# Mutating a nanobody against ClpS

The starting design is a nanobody (VHH) modelled with its three CDR loops against bacterial ClpS, the adapter protein of the ATP-dependent Clp protease.

Target sequence: MTTPVATEQTQVEPTGAELGAEDRPWQTVVWNDPVNLMSYVTYVFQKLFGYSRDHATKLMLDVHHKGRAIVSSGSKEKVEADVTRLHAAGLWATMEQP

Starting design: QVQLVESGGGLVQPGGSLRLSCAASGFTISYYIMGWFRQDPGKEREFVAALIVRAGSTAYADSVKGRFTISRDNAKNTLYLQMNNPKPEDTAVYYCARIWAFYAGRGYASADYWGQGTQVTVSS

Modelled complex:
């Protein structure tokens, strides 16, 4: 259910379906954009999250090839902070609760 | 309570200009990706422009690049769309929105909060 859809709403199966809405972790999503270089995106993931180069590269390739990647997860407050830092770096980030 | 209120719509002649405003309340726009969409009757809403409010980074639909400019005033918690050199095909209801999904390469985005819309009519 990760295929993007152009319509107003699709039926997306939530991650962690056995949990109630308030118990499911939030996820930070980074979206592909035509401006930021792949190497810059990789660098930002390493800098902000402390990921290895290989892990940050895999996430960047997901952004590039799949249009999006989940780059962090946790409490609402943690993910809000992650989104804020990604925005400050000029990356297109949103948050969602599966 | 999140609220987005558009204003500034109306009739404009081709080659003229018009500025749309979107006053936001119930949240601070500087923490979000904000955008503009438009819709003809009986059609789906179409992405127009998006802004990472904090960084100032922008994205535009190909049909409006070079003519429309998205901007903001953080002190007023307000988003703008400057429409220069409008064409008859720009006639639509324009919606301010808070974006939650964004595929820039495909010109597709969707939003979790919408304004009521403001009509823009470009005379032919």
């Amino acid at each position: 259910m990760t295929t993007p859809v152009a319509t107003e709403q699709t039926q997306v199966e939530p991650t962690g379906a056995e949990l109630g809405a308030e118990d499911r972790p939030w996820q930070t999503v980074v979206w592909n954009d035509p401006v930021n270089l792949m190497s810059y995106v990789t660098y930002v993931f390493q800098k902000l999250f402390g990921y290895s180069r290989d892990h940050a590269t895999k996430l960047m390739l997901d952004v590039h090839h799949k249009g999006r990647a989940i780059v962090s997860s946790g409490s609402k407050e943690k993910v809000e902070a992650d989104v804020t830092r990604l925005h400050a770096a000029g990356l297109w980030a949103t948050m969602e609760q599966p | 309570q999140v609220q987005l209120v558009e204003s500034g719509g109306g009739l404009v002649q081709p080659g003229g200009s018009l500025r749309l405003s979107c006053a936001a309340s119930g949240f601070t726009i500087s923490y979000y990706i904000m955008g503009w969409f438009r819709q003809d009757p009986g059609k789906e809403r179409e992405f127009v422009a998006a802004l990472i409010v904090r960084a100032g980074s922008t994205a535009y639909a190909d049909s409006v690049k070079g003519r429309f400019t998205i901007s903001r005033d953080n002190a007023k918690n307000t988003l703008y769309l400057q429409m220069n050199n409008p064409k008859p095909e720009d006639t639509a209801v324009y919606y301010c929105a808070r974006i939650w999904a964004f595929y820039a390469g495909r010109g597709y985005a969707s939003a979790d909060y919408w304004g009521q819309g403001t009509q823009v009519t470009v005379s032919s």

Numbering runs sequentially along each chain and follows no antibody scheme. Binder I33 in CDR1 and A50, I52 and A59 in CDR2 gather around target W92, a loop residue. Binder I52 also meets target H87, G90 and L91, while binder R54 lies along a target helix at T84, H87 and A88. In CDR3, A101, F102 and Y103 cover target W31, with F102 also reaching target W92 and Y103 target R68. Binder W100 makes a backbone hydrogen bond to target T94.

Nothing here is measured in a laboratory: the structures are predicted, and each effect reflects how a model rates the interface.

1. R54L with A55V is predicted to be beneficial. In CDR2, leucine keeps the arginine's contacts with target H87 and A88 but gives up T84. The alanine only grazed target H87 and G90, whereas valine rests against H87 and A88, and the nanobody shifts its position. This end of the helix seems to suit compact nonpolar side chains. Both mutations are carried forward.

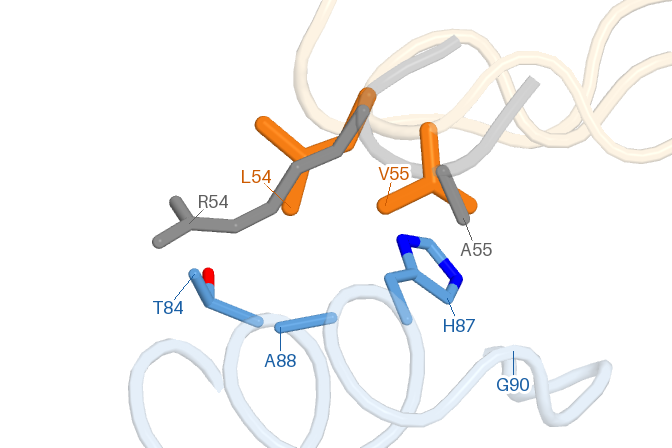
R54L and A55V beside target T84, H87, A88 and G90, with old side chains in gray, new ones in orange and target residues in blue. Throughout, dashed lines are the polar contacts of just the one model drawn; a bond that most other predictions lack is treated as absent in the text.

2. L54E with S57G is strongly disfavored by the calculation, relative to the best design so far. Glutamate loses the leucine's hold on target H87 and A88, plausibly because a charge is costly to bury there, and glycine at CDR2 position 57 only brushes target W92. The pose moves, separating binder I52 from target L91 and breaking the bond from binder W100 to target T94. The pair is discarded.

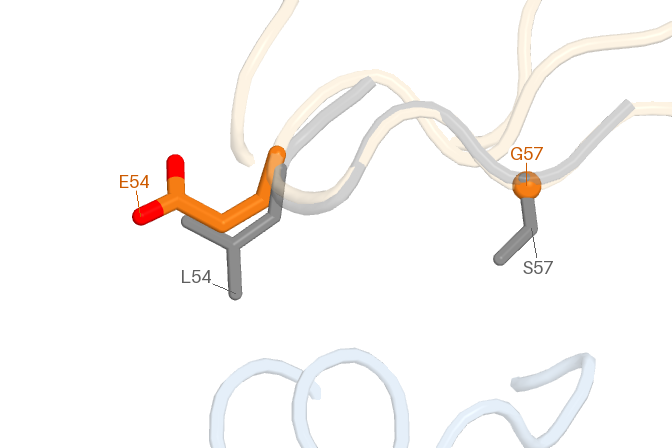
L54E and S57G, with the old binder laid onto the new pose and no target residue near enough to draw.

3. With V55P and S57R, predicted affinity is much lower. Binder V55 had rested on target H87 and A88, but the variant cannot be placed reliably, so its contacts are unknown. Proline restricts the backbone and could distort CDR2, while arginine needs more room than serine. This round cannot separate the two, and neither is kept.

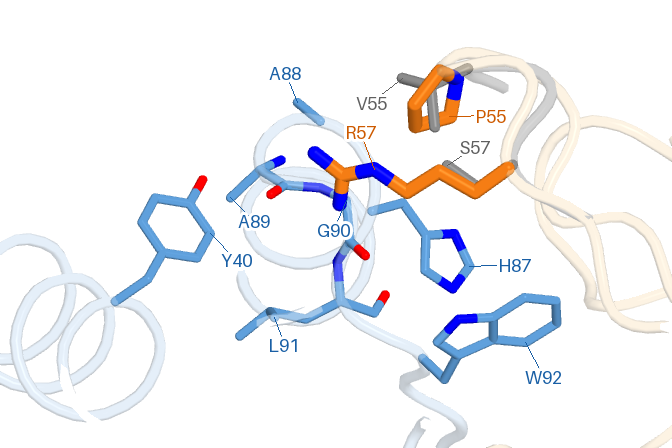
V55P and S57R, laid onto the earlier pose, with target Y40, H87, A88, A89, G90, L91 and W92.

4. S110T with D112W is predicted to be strongly deleterious. Neither original CDR3 residue has a consistent contact with the target, and the variant's placement is uncertain, so contacts do not explain the result. A bulky tryptophan in place of aspartate may alter how the loop folds. The round 1 design stands.

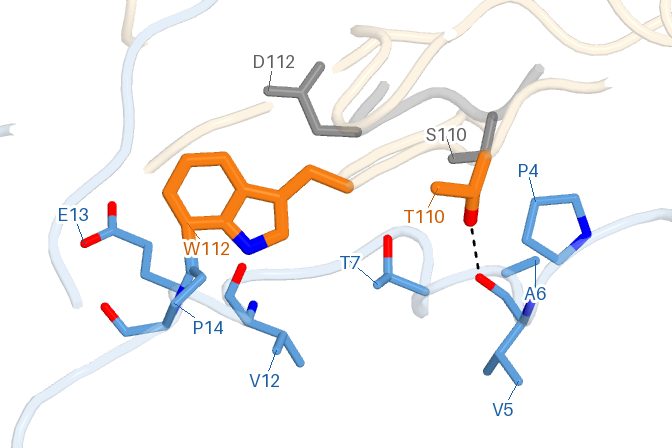
S110T and D112W with target P4, V5, A6, T7, V12, E13 and P14.

5. S57R with F102Y is favored by the calculation. Where serine hardly reached the target, arginine forms a salt bridge with target D33 and hydrogen bonds to target N36 and the G90 backbone. Tyrosine preserves the phenylalanine's packing against target W31 and W92, although binder I52 loses target L91. The new polar contacts are a plausible source of the gain, and they make proline the likelier problem in round 3. Both mutations are kept.

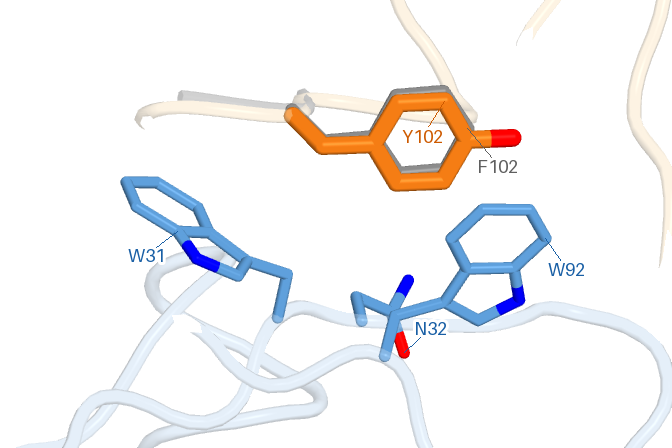
F102Y beside target W31, N32 and W92.

6. I52L and G105S give a higher predicted affinity. Leucine retains the isoleucine's contacts with target H87 and W92 and adds G90, against which binder R57 now also packs. Moving the side chain's branch farther from the backbone may improve the fit. CDR3 position 105 has no lasting contact before or after, though an indirect contribution is possible. This becomes the best design so far.

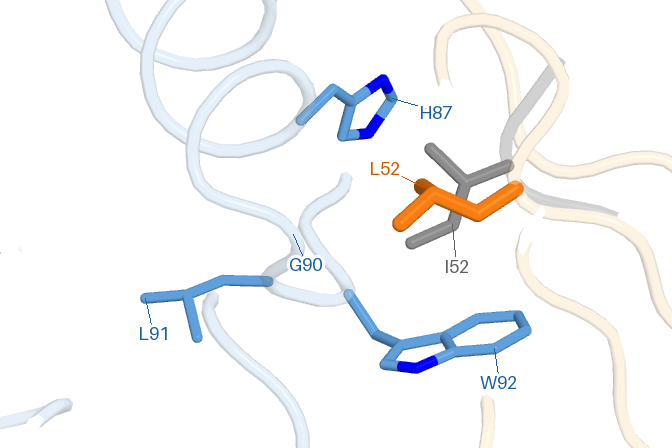
I52L among target H87, G90, L91 and W92.

7. L54Q with A104H is strongly disfavored by the calculation. Glutamine touches target T84 and H87 and hydrogen bonds to the T84 backbone, but leaves A88. In CDR3, histidine leans on target P34, which alanine only skimmed. New contacts need not repay the cost of stripping water from polar groups, and as in round 2, losing leucine's nonpolar cover may matter. Both mutations are dropped.

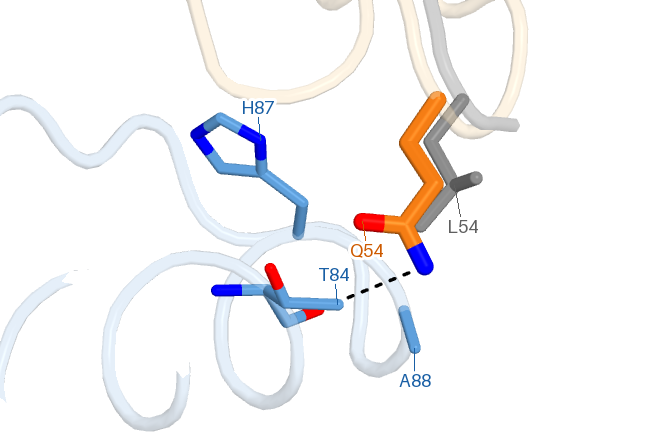
L54Q beside target T84, H87 and A88.

8. For Y32M with L52M, predicted affinity is far lower. CDR1 position 32 stays at the fringe of target H87, while M52 trades target G90 for L91. Binder L54 and V55 both lose target A88, and binder R57 loses its bond to target N36, although binder L54 gains target T84 and binder Y103 gains target G67. The longer side chain at 52 may unsettle CDR2. The pair is not retained.

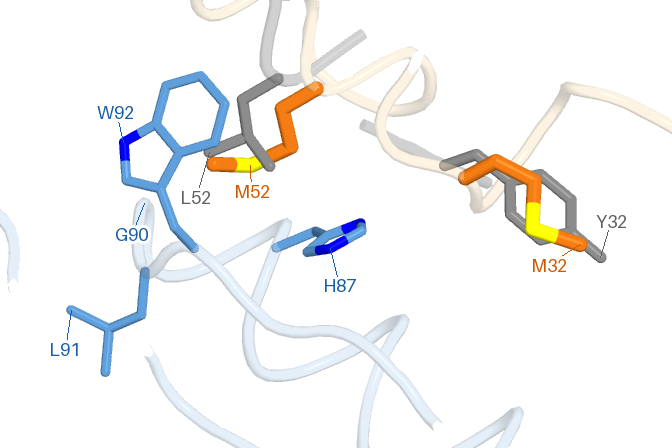
Y32M and L52M with target H87, G90, L91 and W92.

9. A101V with Y108R is predicted to be neutral. In CDR3, valine sits against target W31 as alanine did, and position 108 makes no persistent contact as either residue. Binder Y103 picks up target G67 without evident benefit. There appears to be room for a slightly larger side chain at 101, but the round 6 design remains the best so far.

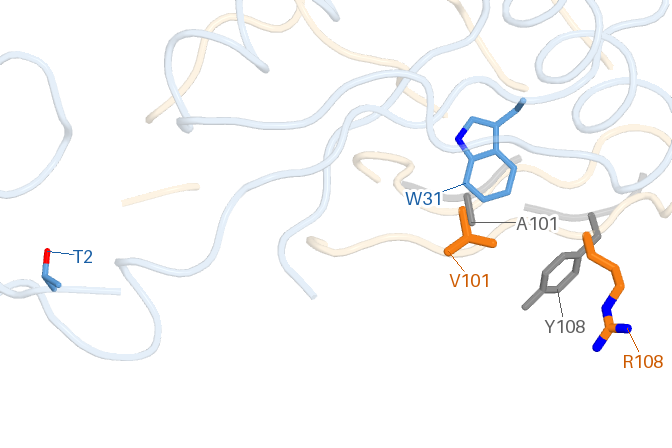
A101V and Y108R with target T2 and W31.

10. Y32L with Y103F is predicted to be highly deleterious. Phenylalanine still covers target W31, and leucine, like the tyrosine before it, scarcely meets target H87. Binder Y31 gains target T84, while binder R57 loses its packing on target G90. These small changes do not explain so large a drop. Round 8 also replaced binder Y32, which hints at a role in supporting the loops. Neither mutation is kept.

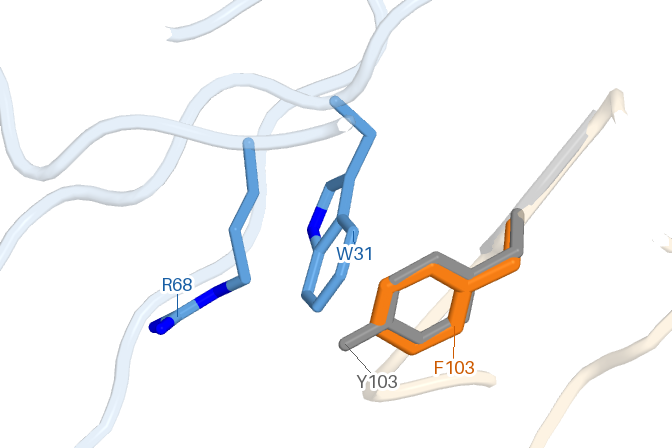
Y103F beside target W31 and R68.

11. L52Q with W100Y is heavily disfavored by the calculation. No dependable arrangement of the complex emerges. Glutamine would put a polar amide where leucine fits among target H87, G90 and W92. The bond from binder W100 to target T94 involves the backbone, but the tryptophan ring may help hold CDR3 in position to make it. Either loss could be responsible, and both mutations are set aside.

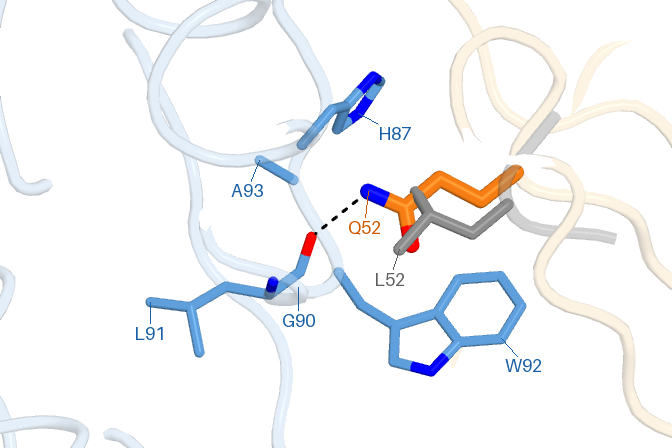
L52Q with target H87, G90, L91, W92 and A93.

12. L51F and S110N leave predicted affinity essentially unchanged. At CDR2 position 51, phenylalanine has the same marginal contact with target W92 as leucine, and binder position 110 still does not engage the target. Tolerance of asparagine here suggests that D112W was the more disruptive mutation in round 4. The round 6 design is retained.

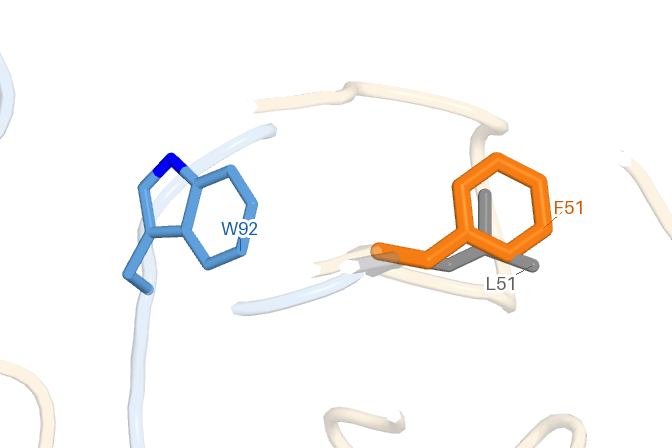
L51F near target W92.

13. With L52V and V55P, predicted affinity is much lower. The model finds no trustworthy placement for the variant. Valine may be too short to fill leucine's space among target H87, G90 and W92, while proline replaces the valine that rested on target A88. Both variants containing P55 fare poorly, consistent with a strained CDR2 backbone, though proline is never tested alone. The pair is discarded.

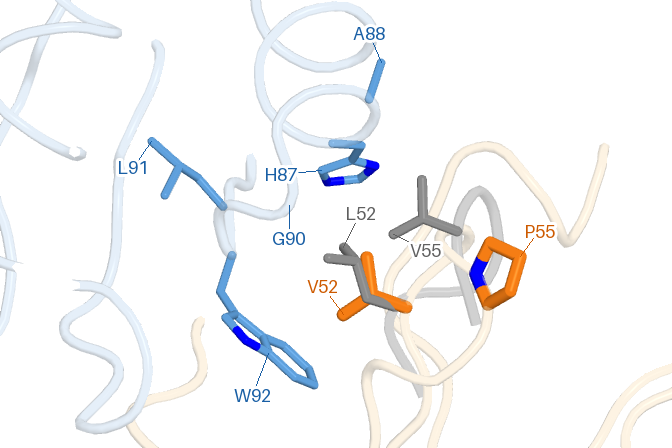
L52V and V55P, laid onto the earlier pose, with target H87, A88, G90, L91 and W92.

14. L51Y with V55W is predicted to be strongly deleterious. The complex is too uncertain for new contacts to be read. Since binder position 51 accepted phenylalanine, suspicion falls on tryptophan, which may be too large for valine's place against target A88. The tyrosine hydroxyl could also be poorly accommodated. Neither mutation goes forward.

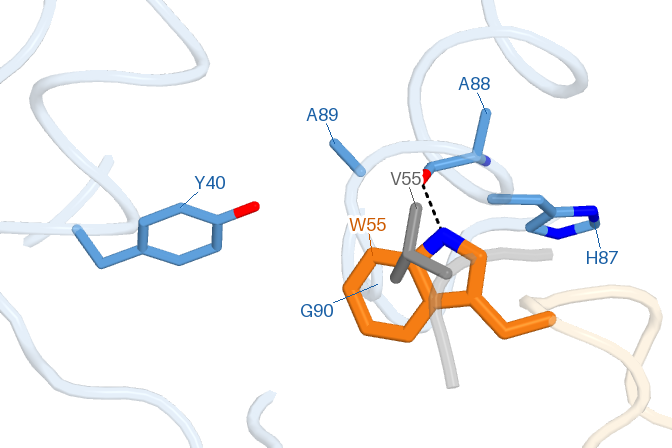
V55W with target Y40, H87, A88, A89 and G90.

15. L52Y with Y102I is sharply disfavored by the calculation. Both original residues touch target W92, and the variant has no well-defined binding position. Tyrosine may overfill the space at 52, while isoleucine removes the flat ring that spanned target W31 and W92. The best design so far is unchanged.

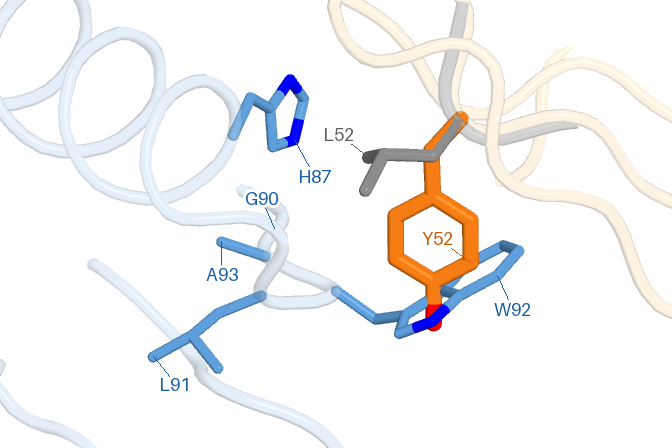
L52Y, laid onto the earlier pose, with target H87, G90, L91, W92 and A93.

16. Y31S with S110E is predicted to be beneficial. In CDR1, tyrosine lightly touched target V83, T84 and H87, and serine just reaches V83 and H87. Glutamate at binder position 110 forms no stable contact, so the contacts leave the gain unexplained. Less bulk beside the helix or the added negative charge might contribute. Both mutations are kept.

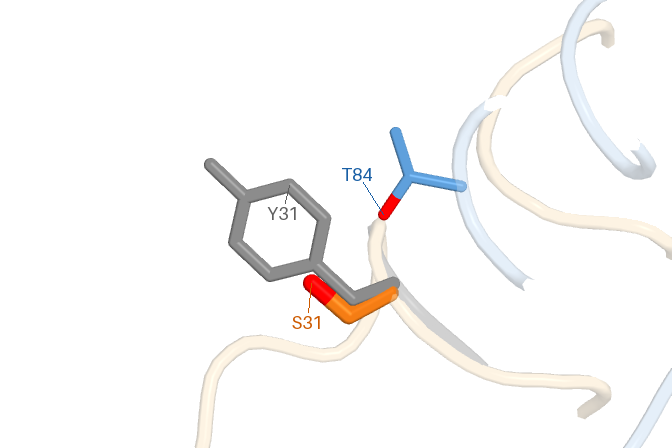
Y31S near target T84.

The round 16 design is the best overall. It carries Y31S, I52L, R54L, A55V, S57R, F102Y, G105S and S110E, its interface is modelled with confidence, and its predicted affinity is much higher than that of the starting design.

Final design: QVQLVESGGGLVQPGGSLRLSCAASGFTISSYIMGWFRQDPGKEREFVAALLVLVGRTAYADSVKGRFTISRDNAKNTLYLQMNNPKPEDTAVYYCARIWAYYASRGYAEADYWGQGTQVTVSS

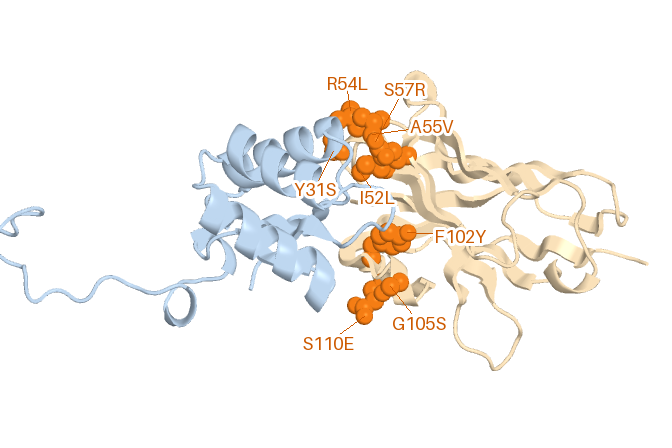
The final complex, with the target in pale blue, the binder in pale orange and side chains that differ from the start as orange spheres.

The predictions favor a binder that covers the target's W31 and W92 and the nearby helix with closely fitting, largely nonpolar side chains. Binder I33, A50, L52 and A59 surround target W92, binder A101 and Y103 lie against target W31, and an aromatic ring at binder position 102 bridges the two tryptophans. Binder W100 adds its backbone hydrogen bond to target T94.

In CDR2, the favored choices are leucine at 52, leucine at 54 against target H87 and A88, and valine at 55 against A88. Arginine at 57 suits the edge of this patch: it packs against target G90 in the final model, although its earlier polar contacts are not evident there.

The predictions argue against polar or charged residues at binder position 54, proline or great bulk at 55, and shorter, longer, polar or aromatic replacements at 52. They also counsel caution in replacing binder Y32, W100, Y103 and D112. Because every mutation was tested with a partner, these preferences for single positions remain inferences.